Editing a minibinder against an enterocin A immunity protein

The starting design is a 69-residue minibinder with two helices joined by a loop and a short strand. Its target is the enterocin A immunity protein from Clostridium. The binder's helices lie against helices of the target, while its strand pairs with a strand near the target's N-terminus. Every structure and outcome here is computed, with no measured affinity behind it.

Target sequence: MDNNNVSINMKTIEKIINELKEIQNLTPEDAVKYRVNNLIEILAEVTNFNSEESIEDIIYLKMKEAMSKNPDLHVKLYMLYRGLNDGKISKEEAKEMYQNYVQMYPFDSMIY

Starting binder sequence: SPAIALLNENIARVDRVIGDFENGLKNSAKKGIPIKKKDARLLIAKLRALKRLIIKPKEEQIERERAAQ

Structure prediction before any mutation:
């Protein structure tokens, strides 16, 4: 059973992202820049951490992707998106609910 | 040399990132972001591959500087 979770402090995630960005900025090697960018993208996805996008935009984009890939996830994210936009769900609650729904209803294309 | 120093600095950054992530796996935070253990293991593996990707040009730069002496 490998669906167990670990909880990592948000400040630790922020530190990791900043260190990766420093490597990306300082390296002369294009291959390293590409690999670091890929790592930042994967890390942002698995943690739902994105300093440049709002949680509303993250939910909306995943909701659209889920329409064809996992209709049960689509419905959950649609309801979440509405609740967030209506002010019934806080941004902190939405981040937690989003992570739970994505884990509960995975896409077939989420194979690593 | 300045080139080797830069590569060593970035290797050290990767090591800190790996260490921070491994500590997160061992010492799960009471408040934090949930991550599946298999995703965390994949990320650590990719970080180790990144380290190897930086070590190779460091070894090549050392050899170039040795040959130039």
């Amino acid at each position: 059973m490998d669906n167990n979770n670990v909880s990592i402090n948000m400040k630790t995630i922020e530190k990791i992202i900043n260190e990766l960005k420093e490597i990306q900025n300082l390296t002369p090697e294009d291959a390293v820049k590409y690999r670091v960018n890929n790592l930042i993208e994967i890390l942002a996805e698995v943690t739902n951490f994105n300093s440049e996008e709002s949680i509303e935009d993250i939910i909306y984009l995943k909701m659209k992707e889920a329409m064809s890939k996992n209709p049960d996830l689509h419905v959950k994210l649609y309801m979440l998106y509405r609740g967030l936009n209506d002010g019934k769900i806080s941004k902190e609650e939405a981040k937690e609910m989003y992570q739970n729904y994505v884990q509960m209803y995975p896409f077939d294309s989420m194979i690593y | 040399s300045p080139a080797i120093a830069l590569l060593n600095e970035n290797i050290a950054r990767v090591d800190r990132v790996i260490g921070d992530f491994e500590n997160g796996l061992k010492n799960s935070a009471k408040k934090g972001i949930p991550i599946k253990k298999k995703d965390a293991r994949l990320l650590i593996a990719k970080l180790r591959a990144l380290k190897r990707l930086i070590i190779k040009p460091k070894e090549e730069q050392i050899e170039r500087e040795r040959a130039a002496q």

On the binder's first helix, R13 and R16 form salt bridges with target E19, D20 pairs with target K15, and F21 rests against target I8 and I16. In the strand, I33 and I35 make backbone hydrogen bonds to target I8 and V6, respectively. The second helix runs along a largely hydrophobic stretch from target V46 to A31. Each candidate below is one edit to the current lead, the best design so far.

What happens with L42->F, in the binder's second helix?

Prediction: The edit comes out neutral. L42 has no consistent partner on the target, whereas phenylalanine reaches target I42. Binder K46 loses its contact with that same residue, and D20 with target I16, so the changes may cancel. The starting design remains the current lead.

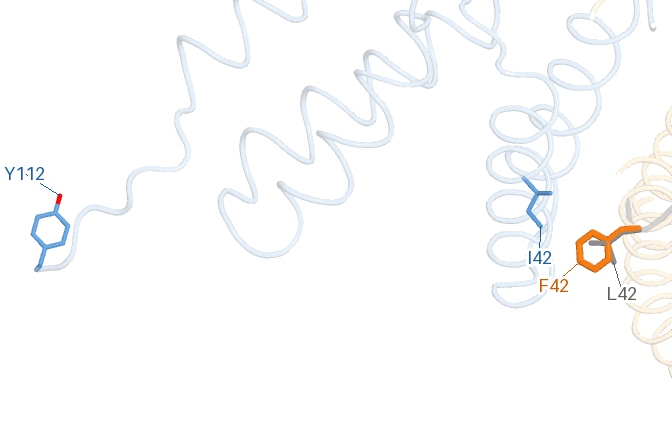
L42->F beside target I42 and Y112, with the old side chain in gray, the new one in orange and target residues in blue. Here and below, any dashes link polar atoms that lie close in one sampled model; the text goes by what most predictions agree on, which may be fewer bonds.

How does I35->N, in the strand, fare?

Prediction: It is expected to reduce affinity sharply and is dropped. Isoleucine nestles against target I8 and T47 while its backbone pairs with target V6. The asparagine candidate cannot be placed reliably on the target, so its contacts are unknown. Plausibly, a polar amide is costly to bury in this mostly nonpolar spot.

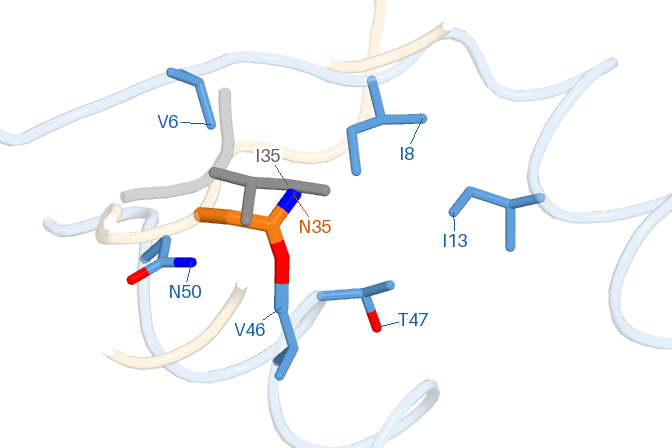
I35->N with target V6, I8, I13, V46, T47 and N50.

What about V17->T, in the first helix?

Prediction: Little change in affinity is expected, and valine stays. V17 touches target I16 and E19. Threonine, similar in shape but carrying a hydroxyl, keeps only the I16 contact, which seems to be enough.

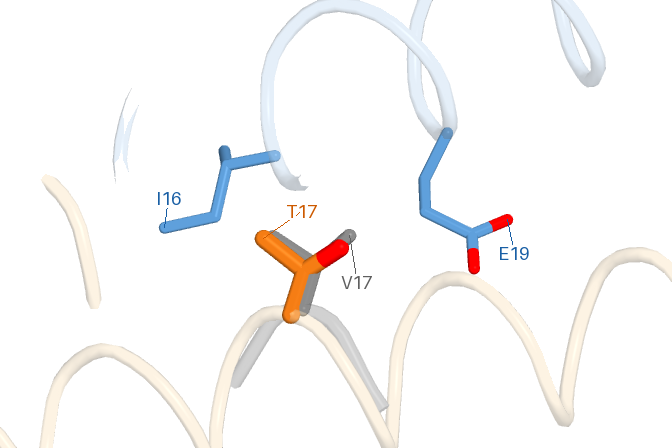
V17->T next to target I16 and E19.

What does I35->M do in the strand?

Prediction: It is predicted to be neutral, so the current lead stands. Methionine preserves the backbone bond to target V6 and the contact with target I8, and trades target T47 for V46. Set beside asparagine, this suggests that hydrophobic character matters more here than exact shape.

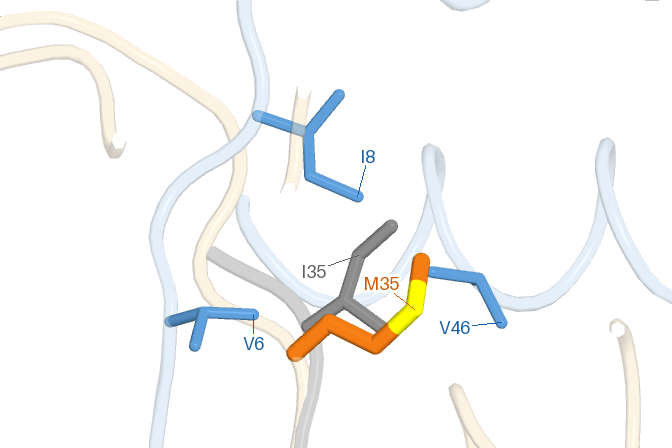
I35->M with target V6, I8 and V46, the old binder overlaid on the new pose.

How does L6->W, early in the first helix, turn out?

Prediction: This candidate comes out behind, and leucine stays. L6 only grazes target L26 and P28, while tryptophan settles against the target loop at T27 and P28. Farther along, binder A29 loses its backbone pairing with target S7 and its contact with target N9. The bulky ring may shift the binder enough to loosen that distant region.

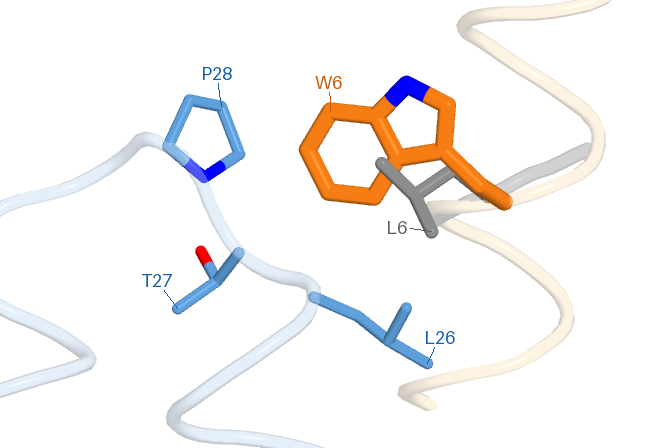
L6->W near target L26, T27 and P28.

What follows from G24->A, late in the first helix?

Prediction: The edit is expected to enhance affinity, and this candidate becomes the current lead. Glycine hardly reaches target S7 and I8, but alanine's methyl group sits against I8. Nearby, binder D20 gains contact with target T12, and S28 with target V6, while A29 exchanges a hydrogen bond to target S7 for packing. The methyl probably fills a small gap, and alanine's greater preference for helices may help too.

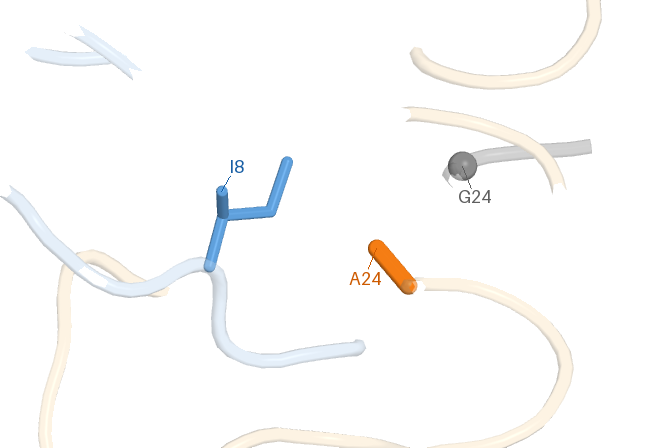
G24->A beside target I8.

With A24 in place, how does I35->M compare?

Prediction: Again there is no clear predicted gain or loss. In the current lead, I35 touches target V6, I8, V46 and T47. Methionine retains I8, V46 and the backbone bond to V6, while binder L25 slips away from target V6. The essentials apparently survive, and isoleucine stays.

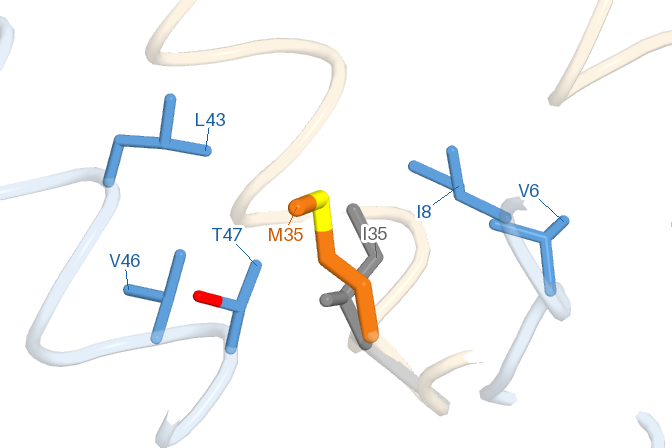
I35->M among target V6, I8, L43, V46 and T47.

What is the effect of R13->Q, in the first helix?

Prediction: It is predicted to destabilize the complex and is set aside. Arginine lies along target E19, E22 and I23, forming a salt bridge with E19. Glutamine still touches target I23 and hydrogen bonds to E22, but gives up E19. A neutral hydrogen bond seems a poor substitute for positive charge on this acidic patch.

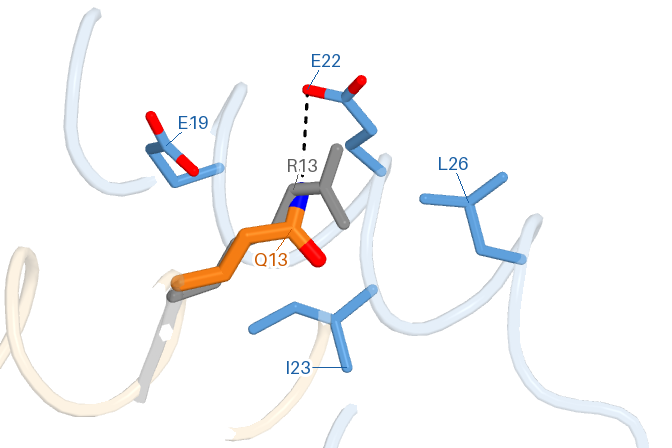
R13->Q with target E19, E22, I23 and L26.

Where does K46->L, in the second helix, land?

Prediction: It finishes level with the current lead and is not adopted. Lysine contacts target L39 and I42, presumably through its hydrocarbon stem, while leucine contacts only L39. With no salt bridge at stake, the charge appears dispensable.

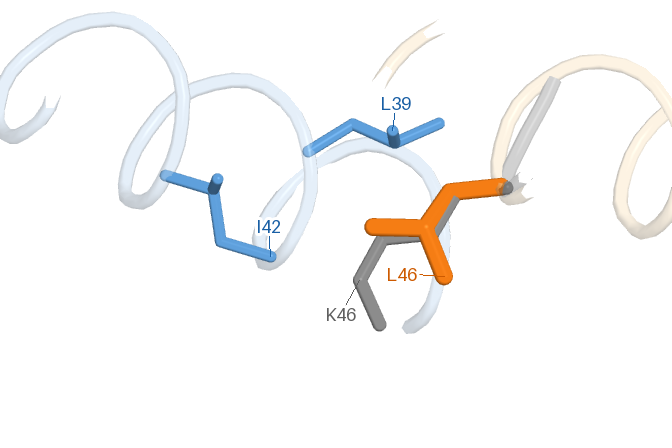
K46->L with target L39 and I42, the old binder overlaid on the new pose.

What comes of V17->M, in the first helix?

Prediction: Affinity is expected to stay about the same. Methionine keeps valine's contacts with target I16 and E19 and extends to L20. However, binder D20 parts from target I16, L53 parts from target A31, and G32 loses its backbone hydrogen bond to target S7. These losses may offset the extra reach, and valine is retained.

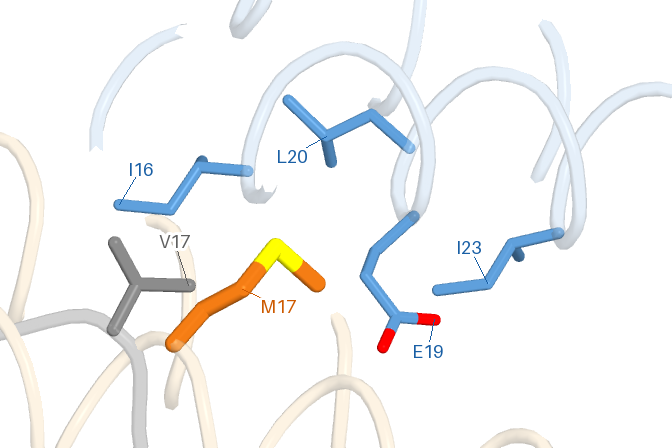
V17->M alongside target I16, E19, L20 and I23.

How does the complex respond to L50->Y, in the second helix?

Prediction: The result is a large predicted loss, so leucine stays. In the current lead, L50 fits against target V32 and V36. Tyrosine instead meets target R35, V36 and L39, and binder L53 comes away from target A31 and V32. The larger ring may prop this part of the helix off the hydrophobic surface.

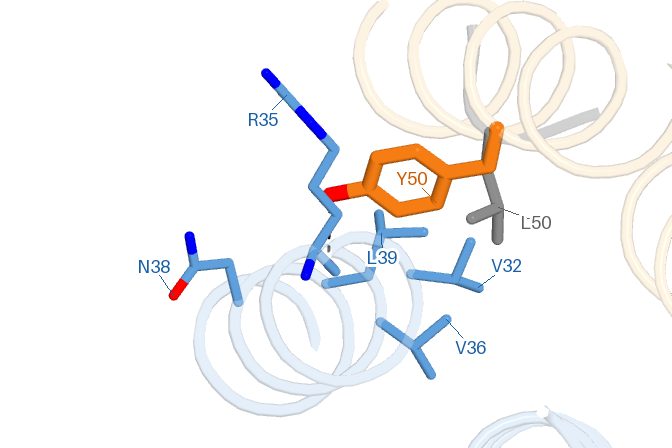
L50->Y with target V32, R35, V36, N38 and L39.

What about R13->V, back in the first helix?

Prediction: It is predicted to be strongly deleterious and is discarded. Valine still touches target E19 and I23, but the salt bridge and the contact with target E22 disappear, and binder S28 leaves target V6. Its larger penalty relative to glutamine may reflect losing length and hydrogen bonding as well as charge. Valine is also less at home in a helix.

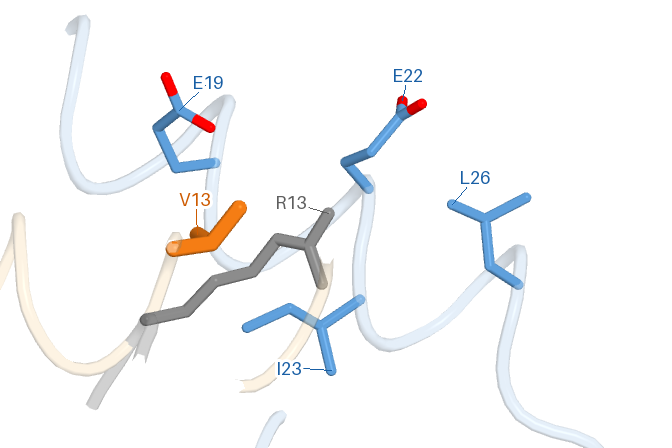
R13->V with target E19, E22, I23 and L26.

What does F21->D do in the same helix?

Prediction: This candidate falls far behind in the prediction, and phenylalanine stays. The F21 ring spans target I8, I16 and L43, where the target's strand and helices meet. Aspartate merely brushes I8, and binder S28 and A29 lose packing against the target strand. Binder D20 gains contact with target K15, and A29 a hydrogen bond to target S7, but these probably cannot repay putting a short, charged group in a hydrophobic cluster.

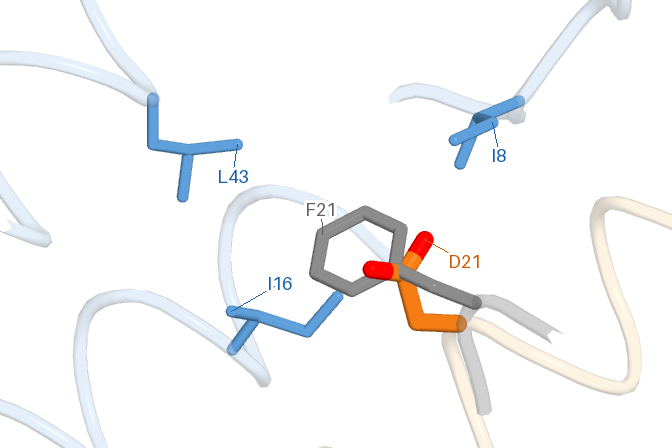
F21->D among target I8, I16 and L43.

How does S28->H, in the loop, fare?

Prediction: The computed effect is neutral, and serine is kept. S28 touches target V6 and hydrogen bonds to the backbone of target S7, whereas histidine finds no lasting partner. Binder A29 and G32 also lose backbone hydrogen bonds to target S7, and A29 no longer meets target I8. The contacts do not explain why this costs so little.

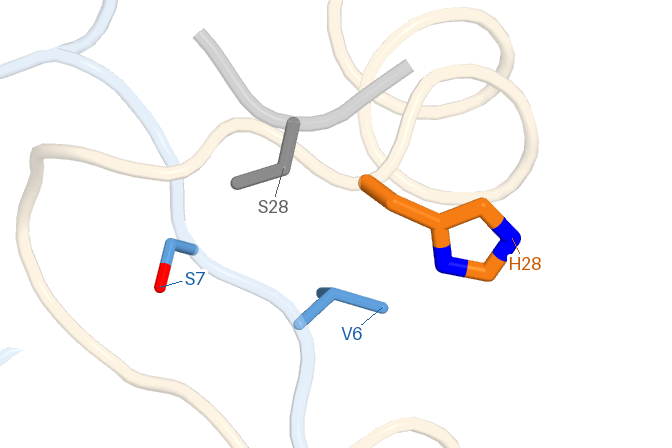
S28->H beside target V6 and S7.

What happens with I33->V, in the strand?

Prediction: No real shift in affinity is expected, so isoleucine remains. The shorter valine loses target I13 but keeps the backbone bond to target I8 and the contacts with target M10 and T47. Binder A29 picks up a hydrogen bond to target S7. Isoleucine's extra carbon looks optional.

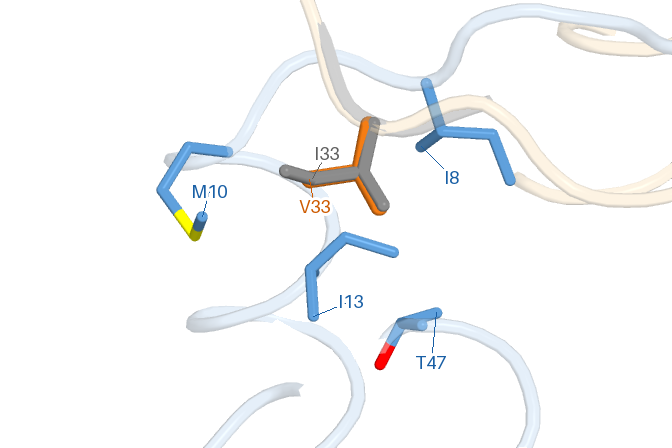
I33->V with target I8, M10, I13 and T47.

How does K37->R, at the start of the second helix, compare?

Prediction: It roughly ties with the current lead and is not carried forward. Both residues hydrogen bond to the backbone of target N3 and N4 and lie against target N4, N5 and V6. Packing against target N3 lapses, as does that of binder L25 against target V6, but one long, basic side chain seems to serve as well as the other.

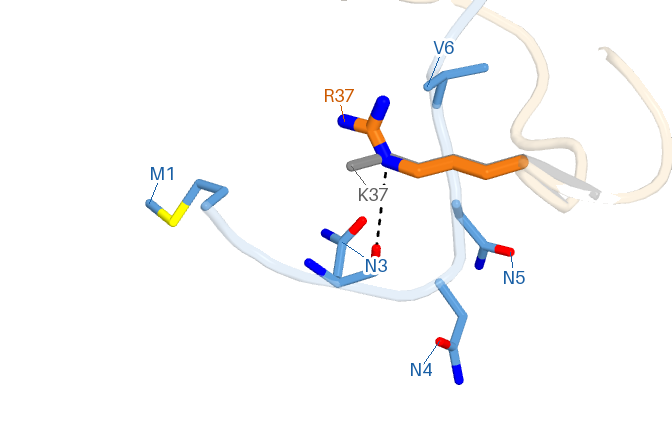
K37->R with target M1, N3, N4, N5 and V6, the old binder overlaid on the new pose.

What is the effect of I35->L, in the strand?

Prediction: The edit is predicted to be neutral, leaving isoleucine in place. Like methionine, leucine holds the backbone bond to target V6 and touches target I8 and V46, while giving up packing with V6 and T47. Binder L25 again loses target V6. This fits a site that accepts several hydrophobic shapes.

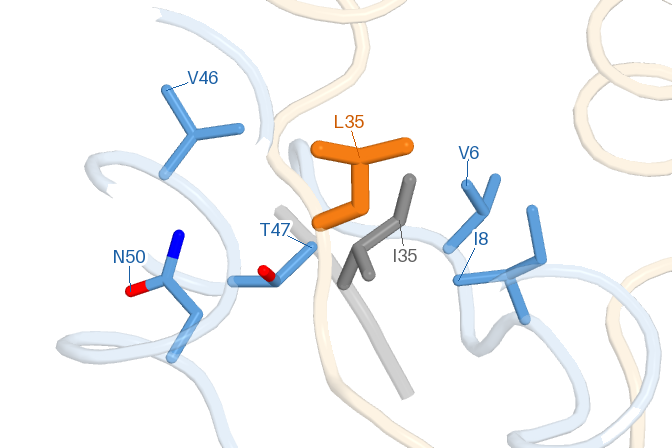
I35->L among target V6, I8, V46, T47 and N50.

What comes of P57->F, farther along the second helix?

Prediction: It is predicted to stabilize the complex and joins A24 in the current lead. Proline only skims target E29, while phenylalanine lies across target E29, A31 and V32. The ring likely extends the hydrophobic patch formed by binder L50, L53 and I54. Removing a proline may also steady the helix, and this edit cannot separate the two effects.

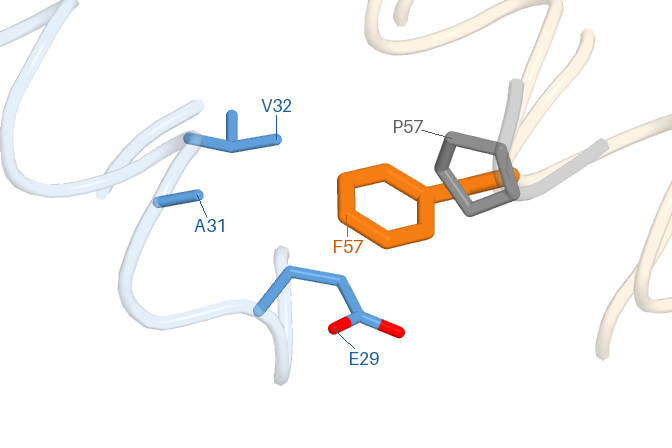
P57->F next to target E29, A31 and V32.

How does K46->R, in the same helix, turn out?

Prediction: Modelled affinity is essentially unchanged, and lysine stays. K46 now touches only target I42, and arginine does the same. Together with the leucine candidate, this points to a tolerant position.

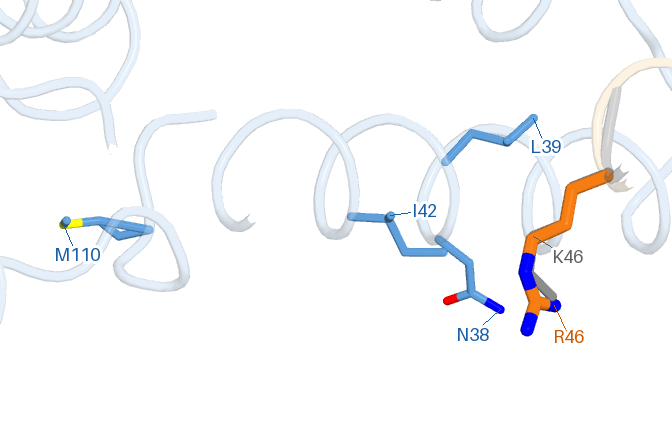
K46->R with target N38, L39, I42 and M110.

The best design overall carries G24->A and P57->F. It comes out far ahead of the starting design in the prediction, and its interface is modelled with confidence.

Final binder sequence: SPAIALLNENIARVDRVIGDFENALKNSAKKGIPIKKKDARLLIAKLRALKRLIIKFKEEQIERERAAQ

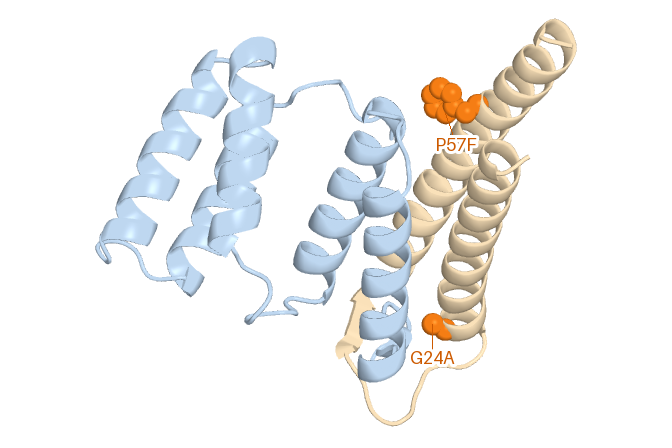
The whole final complex, with the target in pale blue, the binder in pale orange and the side chains from G24->A and P57->F as orange spheres.

For this target, the predictions favor a binder that pairs its backbone with target V6 and I8 and surrounds that pairing with hydrophobic side chains. On the binder, that means phenylalanine at 21, alanine rather than glycine at 24, isoleucine or valine at 33, and isoleucine, leucine or methionine at 35. They also favor arginine at 13, facing target E19 and E22, and leucine at 50 with phenylalanine at 57 to cover the surface around target V32. Both predicted gains come from giving a nonpolar side chain to a helical position that scarcely reaches the target, although the same idea fails with tryptophan at 6.

Binder positions 17, 28, 37, 42 and 46 accept the edits tried without predicted benefit. The predictions disfavor a charged or polar group such as aspartate at 21 or asparagine at 35, loss of the long, positive side chain at 13, and bulky rings such as tryptophan at 6 or tyrosine at 50, whose new contacts come with losses elsewhere.